Target, protein-L-isoaspartate(D-aspartate) O-methyltransferase from Agaricomycetes incertae sedis: MHAEATMNLLPFLKPGARVLDVGSGSGYTAAIFYHLVRSDDSAGNGPPGKVVGIDHMPDLVSWSIENLRKDGLGPAVDKGEIEMVAGDGRKGWPPAAPYDAIHVGAAAPELPEALVDQLKAPGRMFIPVGIGAQKIYQVDKDEAGNVQTKPLLDVMYVPLTDQEKQASRFF

Starting design, a 63-residue minibinder: SEELLQGIISLAKLIVDIVEEYGEREDGEAWLQVVAALLTRLERLIEAFEASLARESRSSSSQ

A model of the two together, with the target as the first chain:
């Protein structure tokens, strides 16, 4: 599950990239993305990479920050390289937009326009879409800003708007 | 630096967690590619940490 999303997004998860993780939950996926995009040389070339995790439940956001600090990523949080926020993930997070990669961990009834708008050119989004029969889509924005959507597989995700419980369990 | 060492430890633990979780479910190329990418990042962090230690040693004996 997380592997499929991470592998799909991997060409866009390079040092210096900006990533939005929608339905961030425990912070586990955000930590994976951060280690992929963080600056890893002392020369300090280029931007430092950034992960924004968004979840609609403030208690999950607080919990994810605790987990990240316990996992040794406190400095990344303090520097703003990992930013965990509470909000409606369908609206993305404009203050840190645009993003090289967007991961959506809960189903949307239709492709959210705000998330497509917040994709970089080029950029990629991994998102489950549909109410009943859901599919995971790869949404690519090319260098010219053209948007292509491609179905990857059929799935059953928890709806993004009705997410009242954690999307992930404690680890 | 201490921050670099913390990053190394954090990333190493994450890689172990991924390998343990993934190794029983599937042998697809996806997890291998993710692990390979993370290992590359770990290697870079170790190199940065070693460079940091060399600078500290050089500063201590810089005369």
């Amino acid at each position: 599950m997380h592997a499929e999303a991470t592998m799909n997004l991997l060409p866009f998860l390079k040092p210096g990239a900006r990533v939005l993780d929608v339905g961030s939950g425990s912070g586990y996926t955000a930590a994976i993305f951060y280690h992929l995009v963080r600056s890893d040389d002392s020369a300090g070339n280029g931007p430092p990479g950034k992960v924004v995790g968004i979840d609609h439940m403030p208690d999950l956001v607080s919990w994810s920050i605790e987990n990240l600090r316990k996992d040794g990523l406190g400095p990344a949080v303090d520097k703003g390289e990992i930013e965990m926020v509470a909000g409606d993930g369908r609206k993305g997070w404009p203050p840190a937009a645009p993003y090289d990669a967007i991961h959506v961990g809960a189903a949307a009834p239709e492709l959210p326009e705000a998330l497509v708008d917040q994709l970089k050119a080029p950029g990629r989004m991994f998102i489950p879409v549909g109410i009943g029969a859901q599919k995971i889509y790869q949404v690519d924005k090319d260098e010219a800003g053209n948007v292509q959507t491609k179905p990857l597989l059929d799935v059953m995700y928890v709806p993004l708007t009705d997410q009242e419980k954690q999307a992930s369990r404690f680890f | 630096s201490e921050e670099l060492l913390q990053g190394i430890i954090s990333l190493a633990k994450l890689i172990v967690d991924i390998v343990e979780e993934y190794g029983e479910r599937e042998d697809g190329e996806a997890w291998l590619q993710v692990v390979a990418a993370l290992l590359t990042r770990l290697e870079r962090l170790i190199e940065a940490f070693e460079a940091s230690l060399a600078r500290e040693s050089r500063s201590s004996s810089s005369q």

The site is largely helical. The target's M7, L10, Y28, I32 and L36 offer a hydrophobic surface, with H35, R38, D40, D71 and K79 providing polar groups nearby. All structures and effects on binding described here come from computation, and none has been measured.

The binder lays two helices on this site. From the first, L11 and L14 rest on the target's H35, Y28 and I32, S10 hydrogen-bonds to its H35 and D71, and E3 pairs with its K79. From the second, A30, Q33, V34, A37 and L38 cover the target's T6, M7, L10 and L36, while R41, R44 and L45 meet the region around its R38 and D40. Each candidate is made from the running best, initially the starting design, and compared with it. Edits always refer to the binder.

With V34R+R44N, predicted affinity decreases sharply, and the complex has no reliable model. V34 had sat against the target's T6 and M7, and R44 against its D40. A long, charged arginine is a plausible misfit on that mostly nonpolar patch, although the shorter asparagine at 44 may also cost something. The starting design remains the running best.

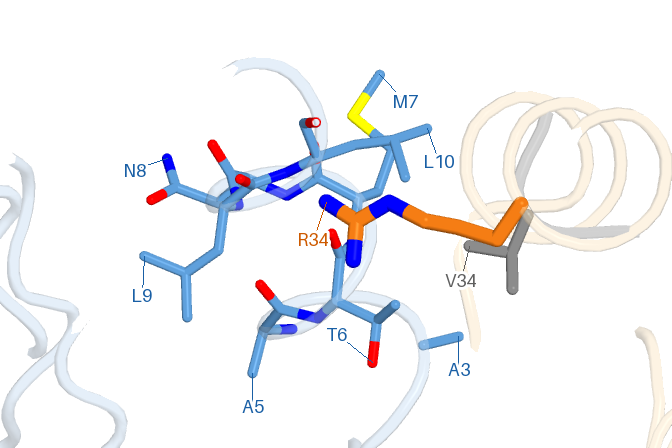
V34R laid onto the earlier pose near target T6, M7 and L10, with the old side chain gray, the new one orange and target residues blue. Dashes in these pictures mark polar contacts in a single prediction; the text follows the consensus of the predictions, so the two can differ.

L11F+L14V is expected to be a weaker binder. F11 keeps the contact with target H35 and extends to R38, but V14 no longer reaches target Y28 and I32, touching H35 instead. Valine is shorter than leucine and less suited to a helix, so the lost hydrophobic packing is a reasonable explanation, though the two edits are not separated.

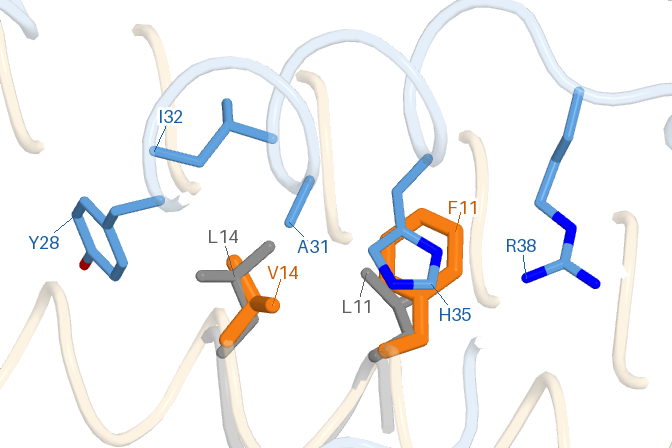
L11F and L14V with target Y28, A31, I32, H35 and R38.

The candidate Q6Y+E21Q+R41E+A48K brings a large decrease in predicted affinity and cannot be placed on the target with confidence. Q6, E21 and A48 had made little or no contact. R41, by contrast, had lain against target P15 and L36, donated a hydrogen bond to the L36 backbone and formed a salt bridge with D40. Glutamate cannot donate that bond and would repel D40, making R41E the leading suspect among the four edits.

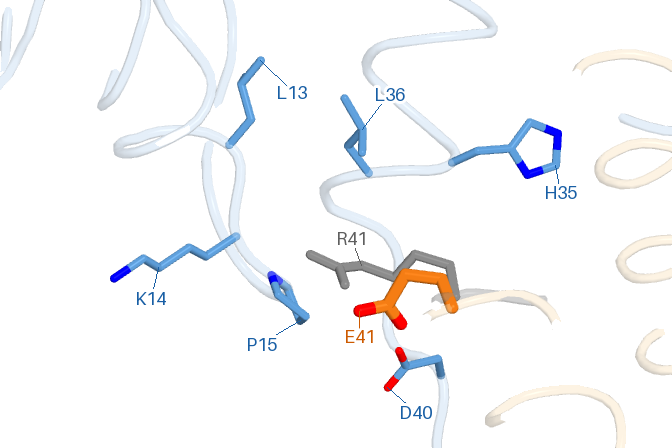
R41E laid onto the earlier pose, with target P15, H35, L36 and D40.

L11Y+V34W is expected to be a much weaker binder, again without a dependable pose. Two aliphatic side chains, one against target H35 and the other against T6 and M7, become large aromatics. Since phenylalanine at 11 still allowed a pose, crowding by tryptophan at 34 seems the likelier cause, but the tyrosine cannot be excused.

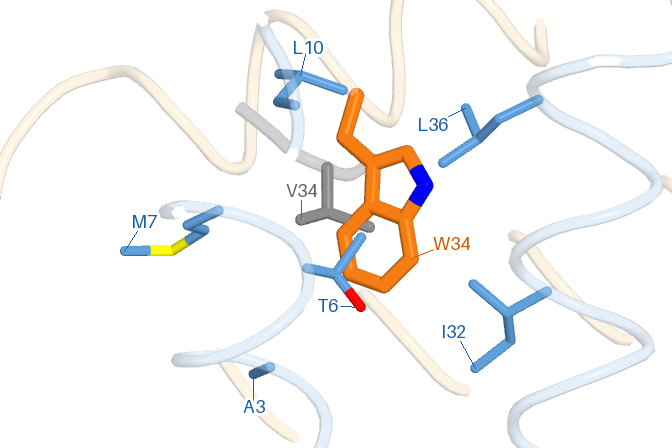
V34W among target A3, T6, M7, L10, I32 and L36.

Predicted affinity also decreases steeply for S10E+Q33Y, whose placement is uncertain. The small hydroxyl of S10 had hydrogen-bonded to target H35 and to both the side chain and backbone of D71. Glutamate would put a longer, negative group beside that aspartate. Tyrosine at 33 adds bulk where glutamine had touched target M7, so either edit could be responsible.

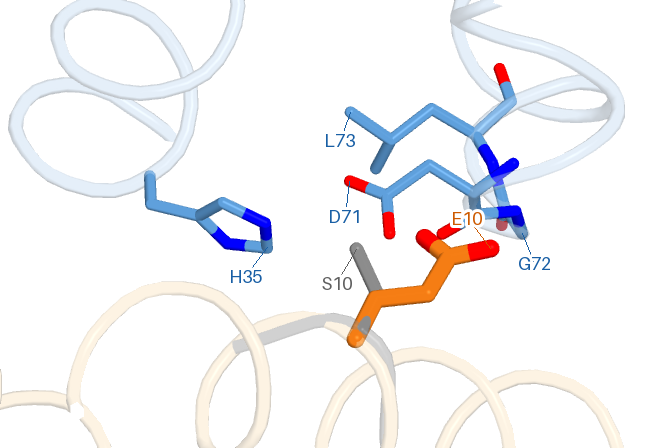
S10E laid onto the earlier pose beside target H35, D71, G72 and L73.

S10V+D17N lowers predicted affinity. V10 still touches target D71, but the serine's hydrogen bonds are gone and the binder shifts on the site. Position 17 has no lasting contact as either aspartate or asparagine. The result suggests that being compact is not enough at position 10, and that the hydroxyl helps locate the first helix.

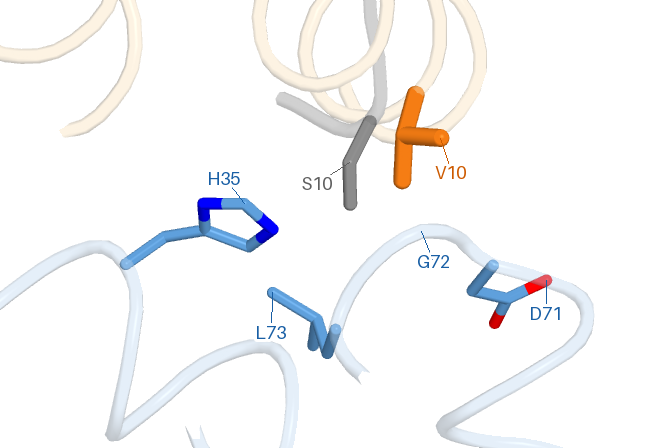
S10V with target H35, D71, G72 and L73.

For D17H+D27E, predicted affinity increases. Where D17 had no steady partner, H17 lies against the target's Y28 and F170 and hydrogen-bonds to the backbone of its Q166. The binder's L14, E21 and Y22 also pick up contacts, with target F170, Q166 and A3 respectively. An imidazole can both pack on aromatic rings and form hydrogen bonds, and because loop position 27 stays clear of the target, the histidine probably supplies the gain. This candidate becomes the running best.

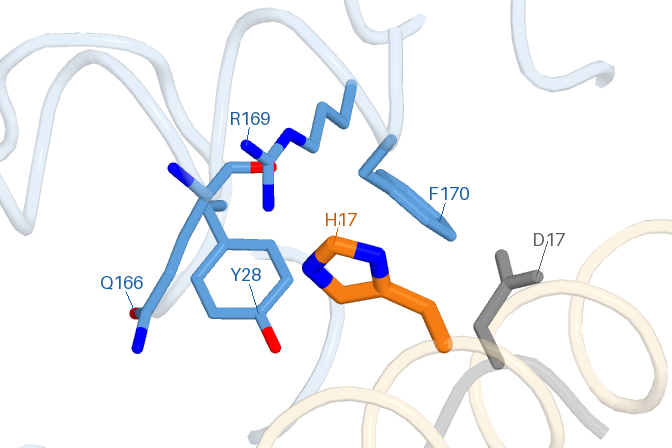
D17H with target Y28, Q166, R169 and F170.

E27D+A51E is expected to be a stronger binder still. The restored D27 only grazes target E4, while E51 reaches target S42 and hydrogen-bonds to it, which alanine could not do. Elsewhere, the binder's W31 and V34 meet target A3, and R41 bonds to the backbone of target H35. Against this, S10 loses its side-chain bond and packing with target D71, and L14 leaves target F170. The gain may come from the new polar contact or from this wider adjustment. Both edits are carried forward.

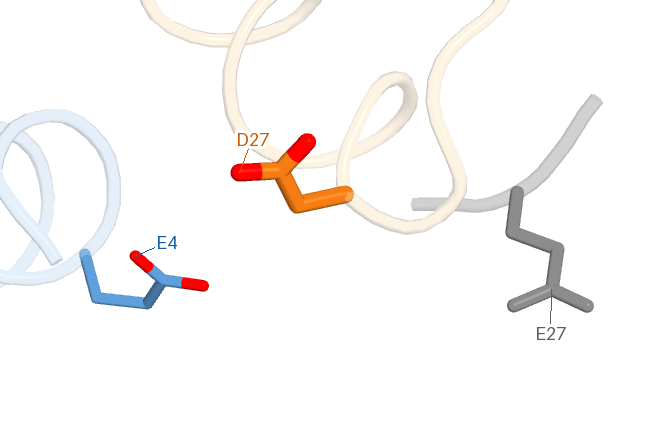
E27D near target E4, with the old binder laid onto the new pose.

With G7L+E20R+D27E+A48R, predicted affinity increases again. L7 brushes target Y34, H35, R38 and L73, while R20 and E27 have no steady partners. R48 exchanges the alanine's contact with target S42 for one with D40, though it also comes near the like-charged R38. The pose shifts: the binder's Y22 bonds to the backbone of target M1 and touches A3, and its A30 meets target M7. Meanwhile H17 gives up a hydrogen bond to target Y28, and W31 and V34 leave target A3. Replacing glycine may steady the first helix, but no single edit can be credited. All four enter the running best.

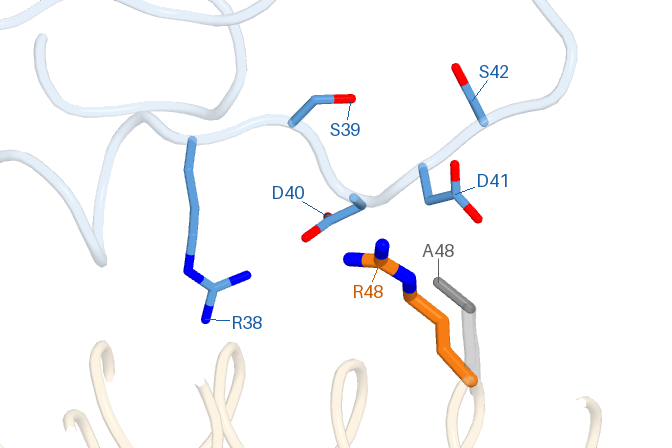
A48R beside target R38, S39, D40, D41 and S42.

R25G+V34I leaves predicted affinity essentially unchanged. The loop residue R25 had only skimmed target Q166, and glycine makes no lasting contact. I34 touches target A3 and T6, where valine touched T6 and M7. The binder's H17 regains its bond to target Y28, while Y22 loses its hold on target M1 and A3. These exchanges appear to balance, and the running best is retained.

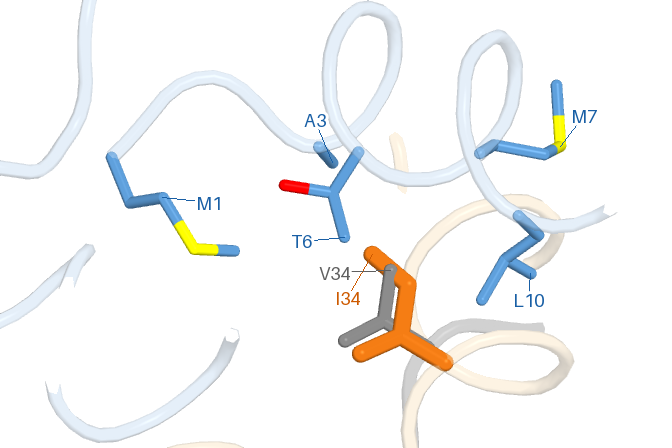
V34I with target M1, A3, T6, M7 and L10.

V34I+S57A is likewise expected to bind about as well as the running best, and is not adopted. Position 57 is off the interface with either side chain. I34 now touches target M1, A3 and T6, and the binder's Y22 loses contact with target A3. With two different companion edits, isoleucine thus appears acceptable at 34, unlike the arginine and tryptophan candidates, but offers no evident advantage.

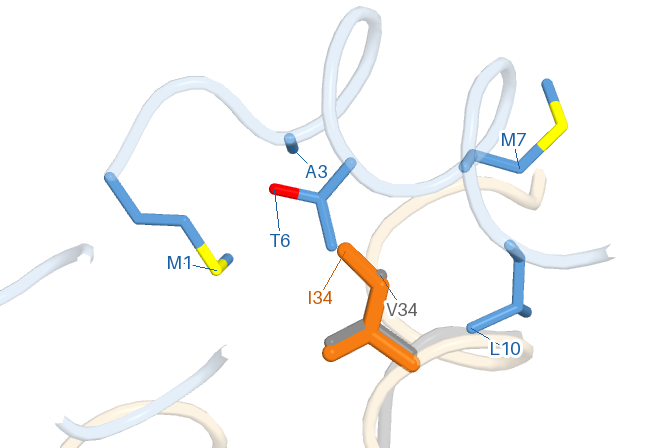
V34I, in the candidate that also carries S57A, among target M1, A3, T6, M7 and L10.

Q6L+L11V makes little difference to predicted affinity, so the running best stands. Position 6 remains at the fringe of target G72 and P75, and V11 preserves the leucine's contact with target H35. That contact seems not to need a long side chain. This also points toward L14V in the earlier L11F+L14V decrease, without clearing the phenylalanine.

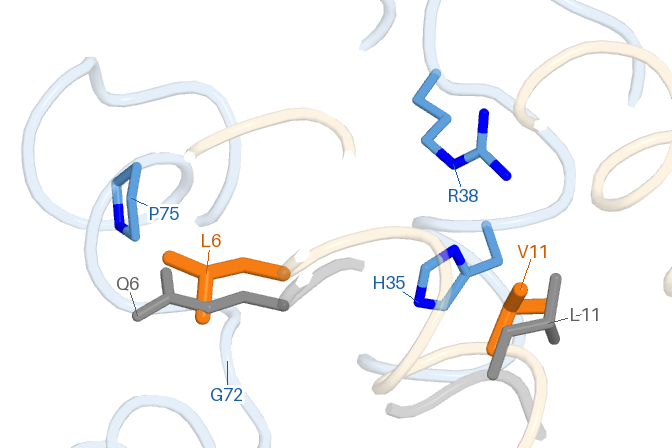
Q6L and L11V with target H35, R38, G72 and P75.

E21R+R44H decreases predicted affinity. Position 21 has no steady contact before or after. H44 still touches target D40 but lacks the hydrogen bond that arginine made to its backbone. The binder's R48 takes up such a bond, while its Y22 loses the one to target M1. Arginine's reach and charge may suit the acidic loop better than histidine does, although the charge reversal at 21 could act indirectly.

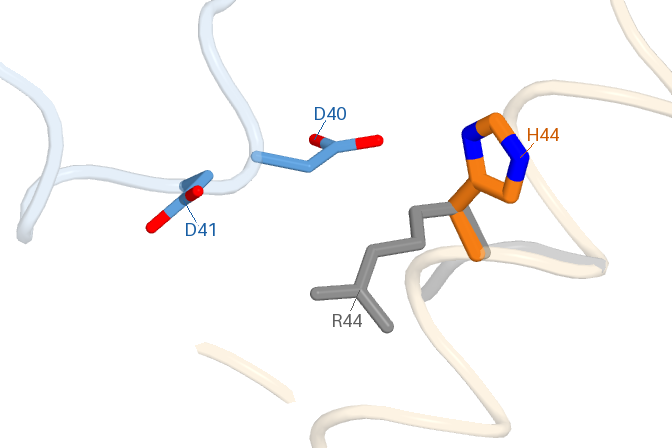
R44H beside target D40 and D41.

L14F+I18Y is expected to be a far weaker binder. F14 retains the leucine's contacts with target Y28, A31 and I32 and adds H35. Y18 leaves target M1, which isoleucine had touched, and joins F14 on Y28 and I32. The binder's Y22 again loses its bond to target M1. These contacts alone do not account for so large a drop. Two rings may overfill a space that fits aliphatic side chains, a reminder that touching more residues need not mean fitting better.

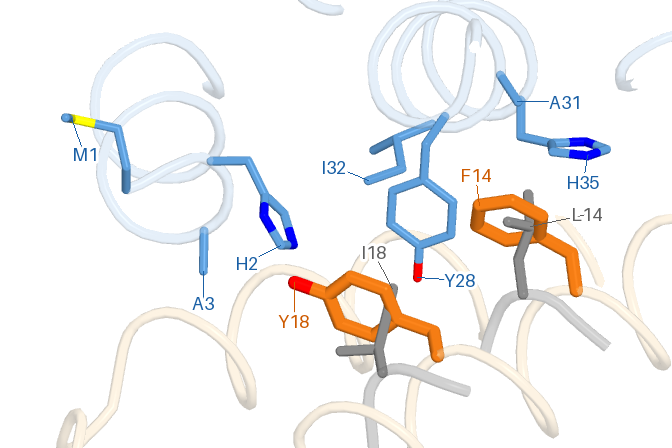
L14F and I18Y with target M1, Y28, A31, I32 and H35.

Predicted affinity decreases with E21D+L45Q. D21 stays out of contact, and Q45 keeps the leucine's packing on target R38 while adding a hydrogen bond to it. Elsewhere the binder's Y22 leaves target M1 and A3 and its A37 leaves target L10, although I18 and W31 gain contacts. The cause is unclear. An exposed hydrogen bond competes with water and may not repay the loss of leucine's nonpolar surface, and aspartate is less favorable in a helix than glutamate.

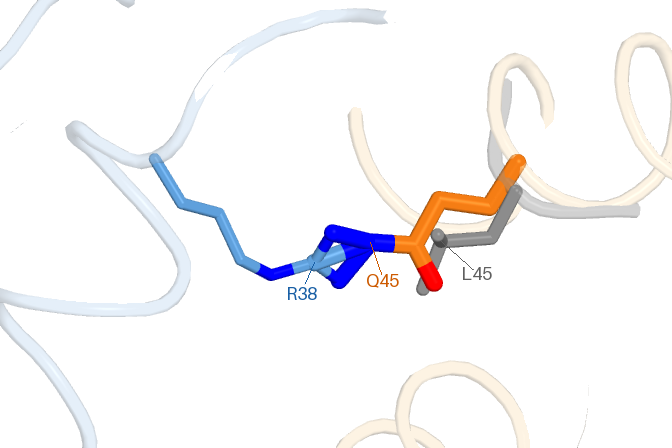
L45Q against target R38.

E3R+L38K produces a large fall in predicted affinity, and no trustworthy pose emerges. E3 had rested on target P75 and formed a salt bridge with K79, which arginine would repel. L38 had covered target L36, where lysine would bring a charge against a hydrophobic side chain. Both edits are chemically unfavorable, and their shares cannot be told apart.

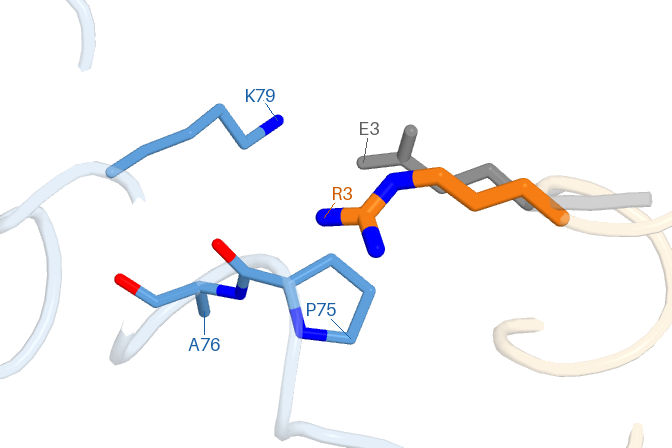
E3R laid onto the earlier pose near target P75, A76 and K79.

For E3T+Q33V, predicted affinity holds about level, and the running best is unchanged. T3 gives up both target P75 and the salt bridge with K79, while V33 maintains the contact with target M7. New contacts, from the binder's I18 to target I32 and from E21 to target Y28, may compensate. The salt bridge appears dispensable, so the E3R+L38K result more likely reflects repulsion or the lysine at 38 than the mere loss of this pair.

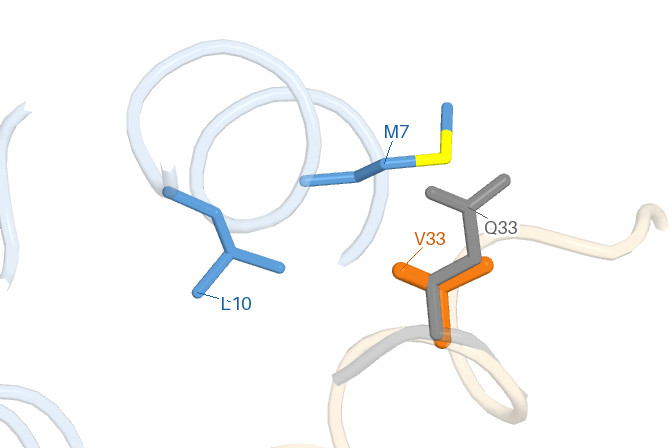
Q33V with target M7 and L10.

Q33V+V34S is expected to be a much weaker binder, with no well-defined position on the target. Both original residues had touched target M7, and V34 also T6. Because Q33V was tolerated alongside E3T, the serine is the probable cause: it would leave less nonpolar surface on the patch and introduce a hydroxyl there. Together with the arginine, tryptophan and isoleucine candidates, this suggests that position 34 needs a hydrophobic side chain of moderate size.

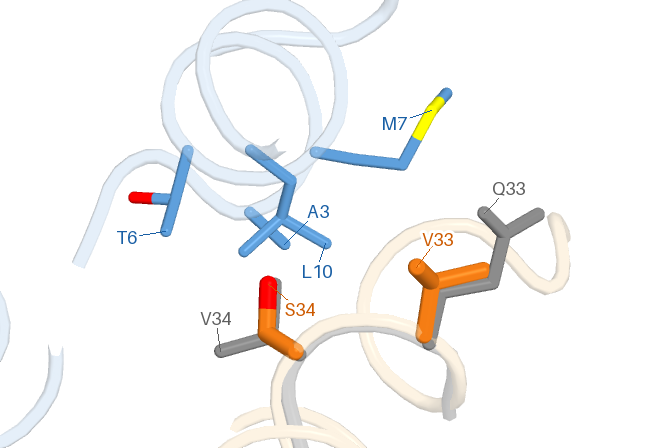
Q33V and V34S laid onto the earlier pose, with target A3, T6, M7 and L10.

The best design overall is the one reached with G7L+E20R+D27E+A48R. It differs from the start by G7L+D17H+E20R+D27E+A48R+A51E, has a confidently modelled interface and is predicted to be a far stronger binder.

Final design: SEELLQLIISLAKLIVHIVREYGEREEGEAWLQVVAALLTRLERLIERFEESLARESRSSSSQ

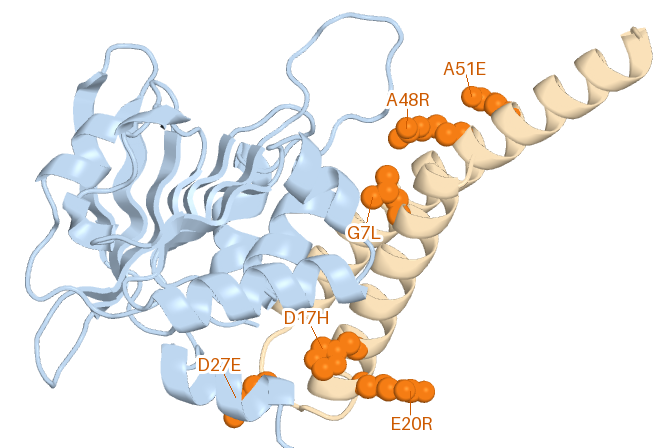
The whole final complex, with the target pale blue, the binder pale orange and the side chains that differ from the start as orange spheres.

For this target, the predictions favor a closely fitted aliphatic center. Binder position 34 suits valine or isoleucine near target T6 and M7, position 14 suits leucine on target Y28, A31 and I32, and position 38 suits leucine on target L36. A30, A37 and I18 extend this surface, while positions 11 and 33 both accept valine. Around the center, the models favor serine at 10 for target H35 and D71, histidine at 17 against target Y28, and tyrosine at 22 by target M1. On the second helix, they favor arginines at 41 and 44 bonding to the backbone of target L36 and D40, with leucine at 45 on target R38. The salt bridge from position 3 appears optional.

Since the edits came in groups, the warnings are inferences. The predictions disfavor charged, small polar or very bulky residues at 34, paired aromatics at 14 and 18, and a charge at 38. They also argue against removing the hydroxyl at 10, and against placing an acidic side chain next to the target's D40 or D71.